Student: An arginine near the end of the target's chain stands out at this site, with a charged tip and a long stem to pack against. What are the two proteins' contacts at the start?

The target is 5-carboxymethyl-2-hydroxymuconate Delta-isomerase from Alphaproteobacteria: MAHAIVEYSENIENIINLQDLIDKIHQCCLETGVFPAQGMRTRGVKRELFRVGNVNEEAFFVHIQIKMGPGRKENEKQRAMEEIFSVLELETENLRKKAPVALSIEVNELPEKLRINNNNLRDFNSIS

The starting minibinder has 92 residues: HVDREYLESLLLQLNRTNDIGEASRLARAALRELRPYVERRKRRRGGNFSRREERILRRFERLQEAIERMEEDGQDATDQIIYALTTIIKLL

This is the structural model for those sequences.
């Protein structure tokens, strides 16, 4: 199993299509080849209460937390993290030209044993 | 020339298997079928790869990496293999 959690400041909702961002991040996660395609869950988390840095202007943030099973090599995790972050940079490019924006990503490994994962999504794969 | 029907049959078997050894063997068969296509494209000179060709080459690299994880580290990478092969078949 793997999770991509896209945490964002509420004020970004009026500027970026968040479902489109989630879809693009999810697609990128699959294309990295690091995460199980049917085990990948990508979601948004809105933060209504936030503060970003020390600026006079309205500021925005997006933070991505990746939670993944253990055992991937460090270079594979590093590459996947960079690829996913590049999508976030691209999708916020116009906003970043005109406003203060904080972007970040982190990768966390899930416990080897203290997790449960069960899904049937492979049974619904289309081959056509 | 790539045998698309053969690749599709491998993909069907990959979707049904729960055995990492079988998944690895099926993925290696797919790799063997795709390798001449990939090698010819890599040797091409004087022209740019199309976006479609670049995606195929990238997915082929991901397919190789997934097989190595299963064989070297014993990690189940069957879903990664299915995604890579599915994408290649659609782009061919």

Tutor: That arginine is the target's Arg122, met by binder Thr17, Thr78 and Asp79. Binder helix 1 lies against target Asn125 and Ile127, helix 3 faces a charged patch around Glu76, and helix 4 covers the stretch from Gln27 to Gln38. All structures and binding changes here are computed predictions, not observations. Each trial makes replacements in the best design so far, the reference.

Student: Do Q80I and Y83K make a weaker binder?

Tutor: Yes, it is predicted to be weaker. On helix 4, Gln80 hydrogen-bonds to the target's Val34 backbone, while Tyr83 bonds to Gln27 and rests on Leu30, Glu31 and Ala37. Isoleucine has no polar tip and lysine no ring, so either could be responsible. The variant cannot be placed reliably.

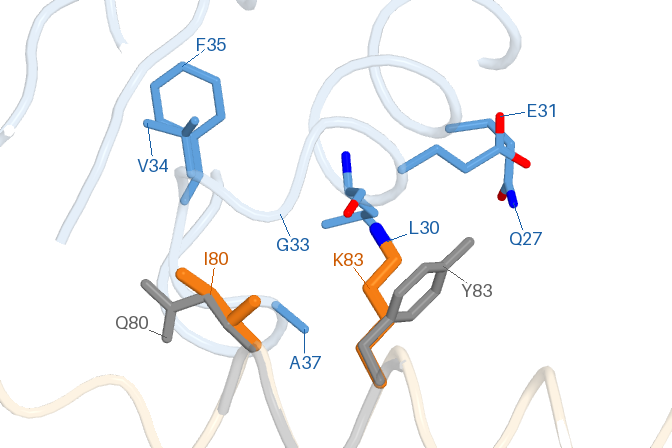
Q80I and Y83K overlaid on the reference pose near target Gln27 and Val34, with old side chains gray, new ones orange and target residues blue. Throughout, dashed lines are the polar contacts of just the one model drawn; the text goes by what most predictions agree on, which may be fewer bonds.

Student: What is the net effect of E65G with R69L?

Tutor: A predicted loss. On helix 3, Glu65 and Arg69 form salt bridges with target Arg79 and Glu76, respectively. The new contacts are uncertain, but neither replacement carries a charge, and glycine may also loosen the helix.

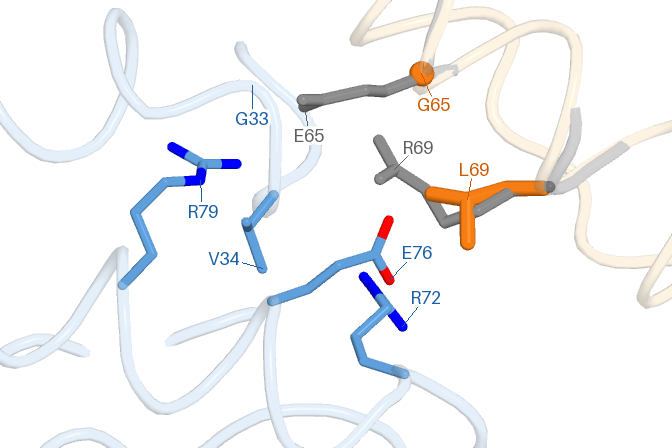
E65G and R69L overlaid on the reference pose near target Glu76 and Arg79.

Student: Does the binder attach better after Q75E?

Tutor: No, less well in the model. Gln75, in a binder loop, touches target Gly71 and hydrogen-bonds to its backbone. Glutamate has a similar shape but is charged and cannot donate a hydrogen bond. That may explain the loss, though no dependable pose confirms it.

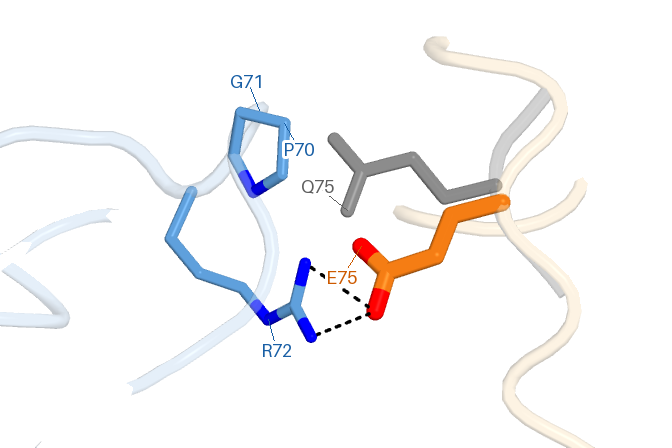
Q75E beside target Pro70, Gly71 and Arg72.

Student: Is binding weaker with R69Y and K90N?

Tutor: Yes, computed binding is weaker. Binder Arg69 bonds to the target's Gly33 backbone as well as pairing with Glu76, whereas Lys90 on helix 4 only grazes Ser128. Tyrosine cannot keep the salt bridge, but the variant's placement is unclear and the two effects cannot be separated.

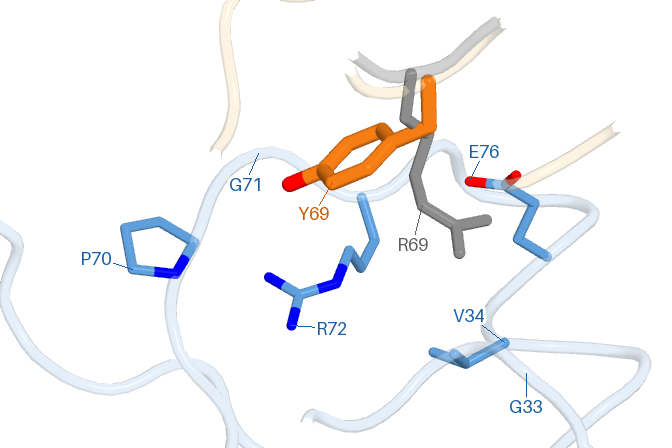
R69Y overlaid on the reference pose near target Gly33, Arg72 and Glu76.

Student: What do R69Y and Q75E do on balance?

Tutor: They lower predicted binding and leave no trustworthy pose. Q75E, beside target Gly71, already loses alone, so this trial says little about the tyrosine.

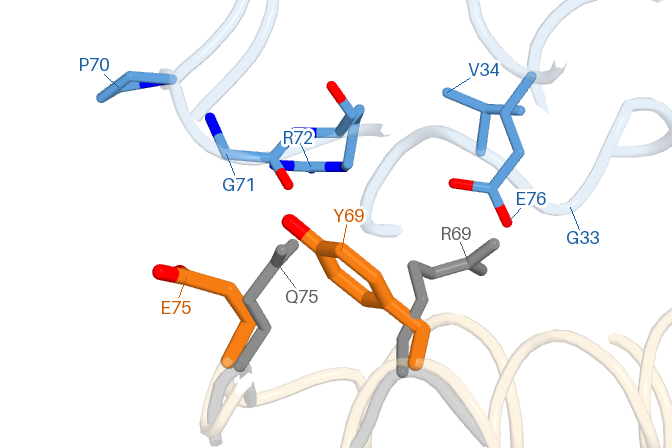
R69Y and Q75E overlaid on the reference pose near target Gly71 and Glu76.

Student: Do N15T and Q80M improve attachment?

Tutor: No, it is expected to worsen. Asn15 on helix 1 hydrogen-bonds to target Asn125, which the shorter threonine may not reach. Methionine might still lie on target Phe35 and Pro36, but cannot reproduce Gln80's bond to Val34. Both ideas are inferences, as the new geometry is unresolved.

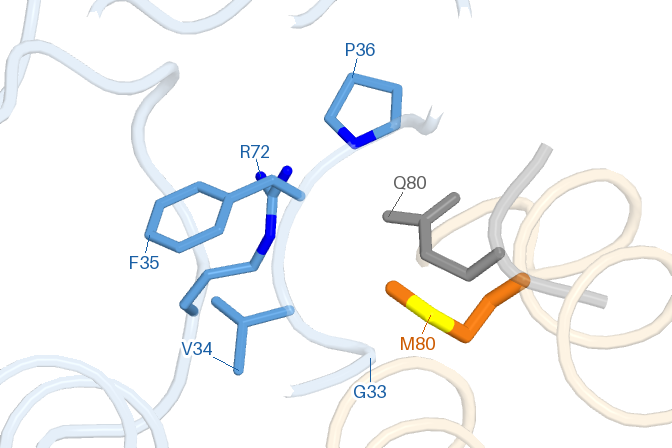
Q80M overlaid on the reference pose near target Val34, Phe35 and Pro36.

Student: Does Y83L alone weaken the binder?

Tutor: Yes, according to the prediction, and its position becomes uncertain. Leucine lacks both the hydroxyl that reaches target Gln27 and the flat ring that covers Leu30, Glu31 and Ala37. Being hydrophobic seems insufficient here.

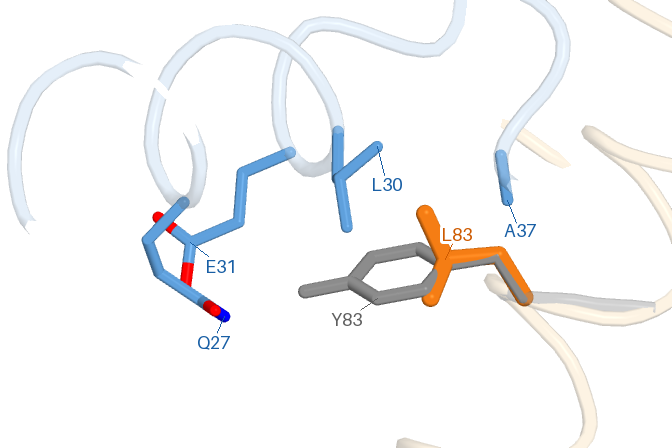
Y83L overlaid on the reference pose near target Gln27, Leu30 and Ala37.

Student: What is the net result of I82L?

Tutor: A predicted gain, making this the new reference. Ile82 on helix 4 just brushes target Arg122 and Asn125, while leucine packs against Arg122. Moving the branch outward probably improves the fit, and leucine generally suits helices. The gain comes even though binder Arg62 loses its bonds to target Thr32 and Glu83.

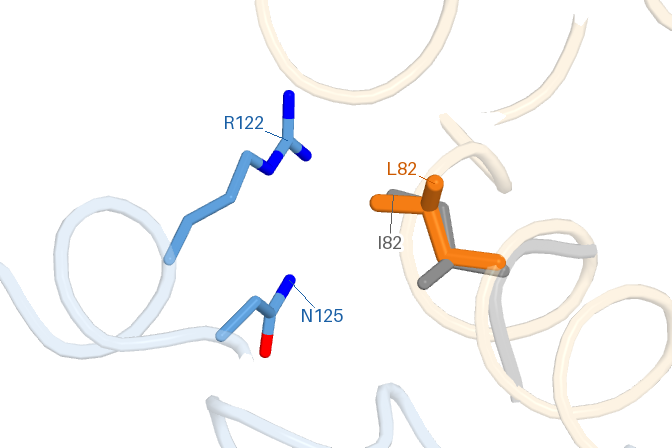
I82L beside target Arg122 and Asn125.

Student: Does it hold on better with N15L and R59Y?

Tutor: No, far less well in the model, with no reliable pose. Binder Asn15 hydrogen-bonds to target Asn125, and Arg59 on helix 3 to the Glu31 backbone. Leucine cannot make the first bond, and tyrosine may be poorly shaped for the second.

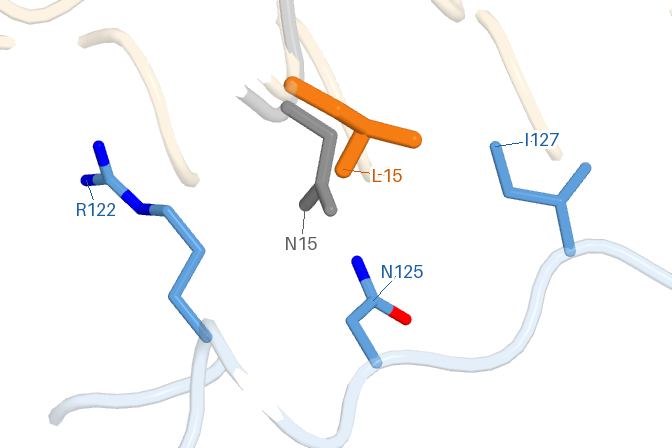
N15L beside target Arg122, Asn125 and Ile127.

Student: Do E65G and E72R weaken binding?

Tutor: Yes, the predicted drop is large. Glycine removes the salt bridge to target Arg79. Further along helix 3, Glu72 pairs with target Lys73, so arginine could turn attraction into repulsion, although the new contacts are unknown.

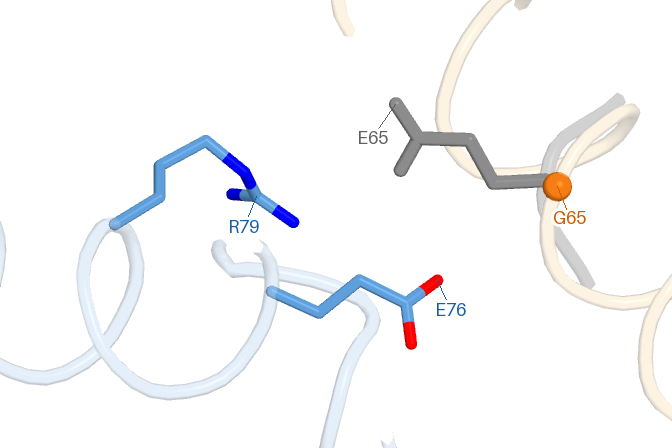
E65G beside target Glu76 and Arg79.

Student: What is the overall effect of R62F and D76Y?

Tutor: A large computed loss. Arg62 on helix 3 leans on target Gly33 and Arg79, while the binder's loop residue Asp76 has no consistent partner. Two rigid rings may fit badly, but without a credible pose the contacts do not explain so large a fall.

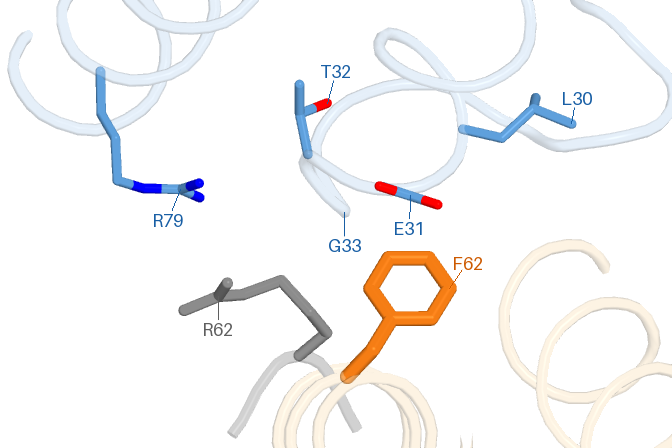
R62F beside target Gly33 and Arg79.

Student: Is attachment better after N18R and R69Y?

Tutor: Yes, it is predicted to be far better, and both join the reference. Asn18, in a binder loop, has no stable contact, whereas Arg18 forms a salt bridge with target Asp123 and packs against Arg122 despite their like charges. Tyr69 gives up arginine's bonds to target Gly33 and Glu76, instead bonding to the Pro70 backbone and lying on Gly71 and Arg72, with no positive charge to repel the latter.

Elsewhere, binder Asp76 gains a salt bridge to Arg122, and Glu72 loses its bridge to Lys73. Since R69Y loses with other partners, the gain may come from Arg18 or from the combination.

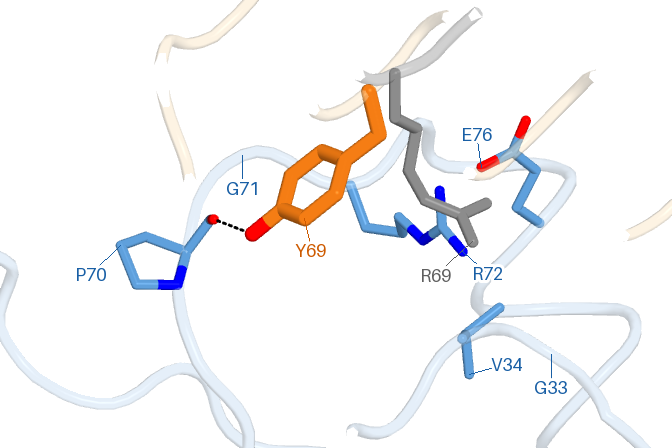
R69Y beside target Pro70, Gly71 and Arg72.

Student: Is the binder weaker with R18H and Q80R?

Tutor: Yes, much weaker as modelled. His18 hydrogen-bonds to target Arg122 but drops the Asp123 salt bridge. Arg80 bonds to the target's Gly33 backbone, yet leaves Pro36 and brings positive charge near Arg72. Either cost might outweigh the new bonds.

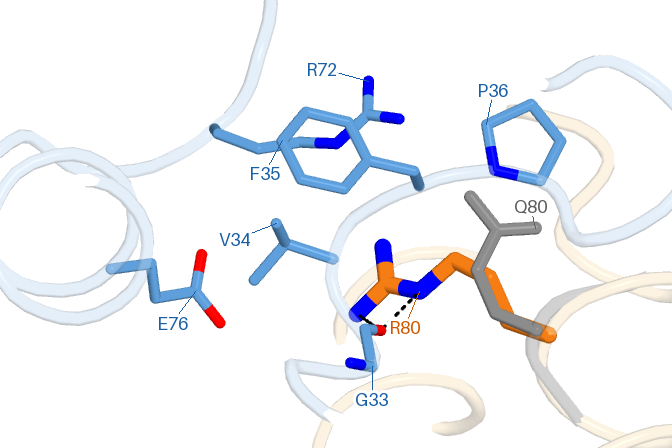
Q80R beside target Gly33, Pro36 and Arg72.

Student: Where do L11A and D73E leave binding overall?

Tutor: With a predicted gain, so both are carried forward. On helix 1, Leu11 rests on target Ile127, which alanine hardly reaches. On helix 3, Glu73 touches target Gly71 just as aspartate does. Binder Leu82 also loses its packing on Arg122, so the contacts do not explain the gain. Glutamate's greater preference for helices is one possibility.

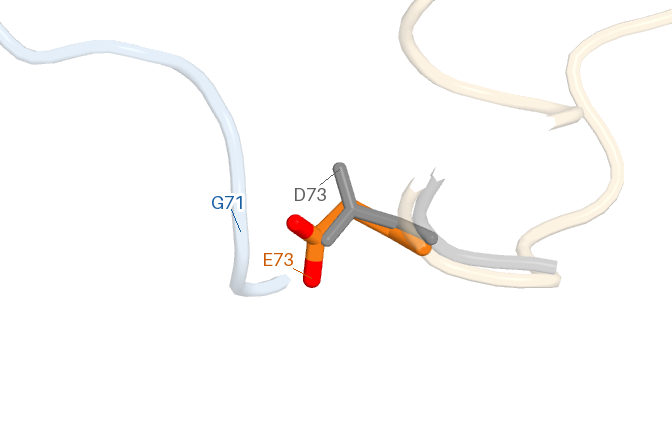
D73E beside target Gly71.

Student: Do A11L and A66E give a better grip?

Tutor: No, a far poorer one is predicted. The restored Leu11 finds no lasting contact. Ala66 on helix 3 skims target Arg72, but Glu66 pairs with Arg122, in another part of the site, while binder Arg59 and Arg62 lose their packing. This suggests that the binder shifts, at a cost the new salt bridge does not repay.

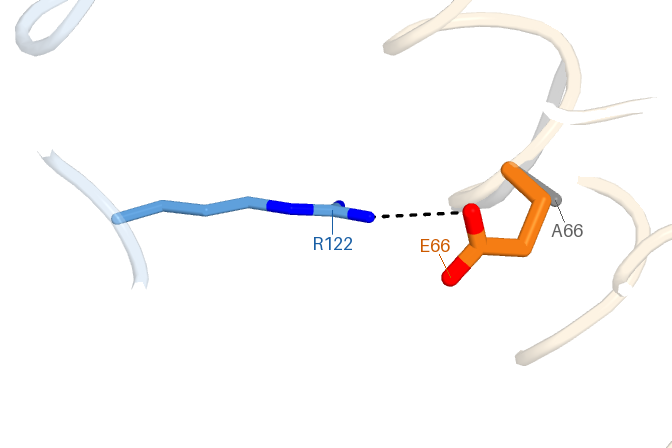
A66E near target Arg122, with the old binder overlaid on the new pose.

Student: Do T17Y and E65W make it weaker?

Tutor: Yes, far weaker by prediction, with no settled pose. Thr17, in a binder loop, bonds to target Arg122 through its backbone, which a bulky ring might displace. Tryptophan cannot keep Glu65's salt bridge to target Arg79 and may crowd Glu76.

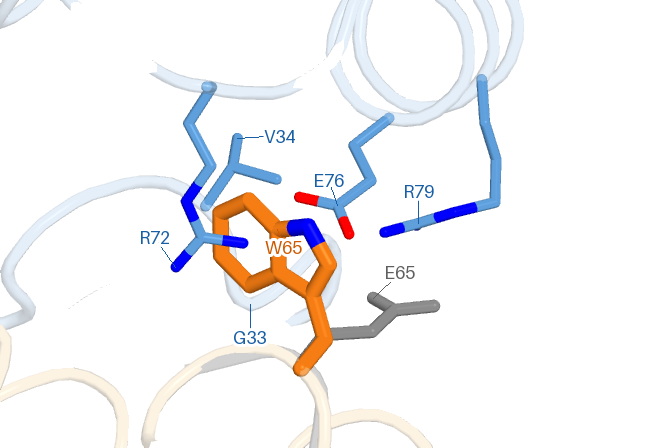
E65W overlaid on the reference pose near target Glu76 and Arg79.

Student: What is the net effect of Y69R and Y83F?

Tutor: A loss in predicted binding. Arg69 regains the salt bridge to target Glu76 but gives up Pro70 and Gly71, and binder Glu68 loses its bridge to Lys73. Phe83 keeps the ring's packing without the hydrogen bond to target Gln27. Either tyrosine, or both, could matter.

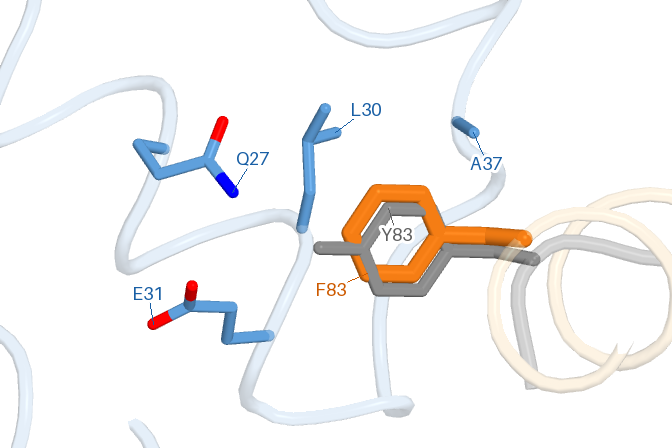
Y83F beside target Gln27, Leu30, Glu31 and Ala37.

Student: Which design ranks highest?

Tutor: The one carrying L11A, N18R, R69Y, D73E and I82L. It is predicted to bind far better than the start, with a confidently modelled interface.

Its sequence is: HVDREYLESLALQLNRTRDIGEASRLARAALRELRPYVERRKRRRGGNFSRREERILRRFERLQEAIEYMEEEGQDATDQILYALTTIIKLL

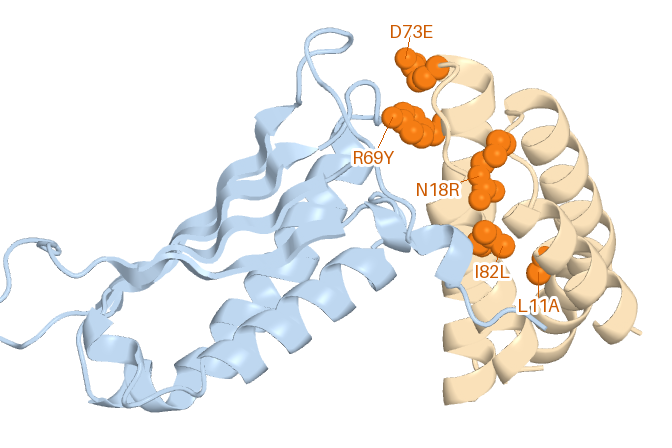
The final complex, with the target pale blue, the binder pale orange and side chains that differ from the start as orange spheres.

Student: What does this target want from a binder?

Tutor: Around target Arg122 and Asp123, the predictions favor the binder's acidic Asp76 and Asp79 together with Arg18. Nearby, they prefer leucine to isoleucine at binder position 82, the only gain traced to a single replacement, and retain Asn15's amide for target Asn125.

On helix 4, they favor Tyr83, with its ring on target Leu30 and Ala37 and its hydroxyl at Gln27, and neutral Gln80 against Phe35 and Pro36. On helix 3, they favor Glu65 and Glu68 opposite target Arg79 and Lys73, with Tyr69 and Glu73 on the loop around Gly71, though Tyr69 succeeds only in designs with Arg18.

They argue directly against glutamate at binder position 75 and leucine at 83. Less certainly, because those replacements come in pairs, they discourage replacing Asn15, Glu65 or Gln80, putting an acid at position 66, or facing target Lys73 with a positive charge.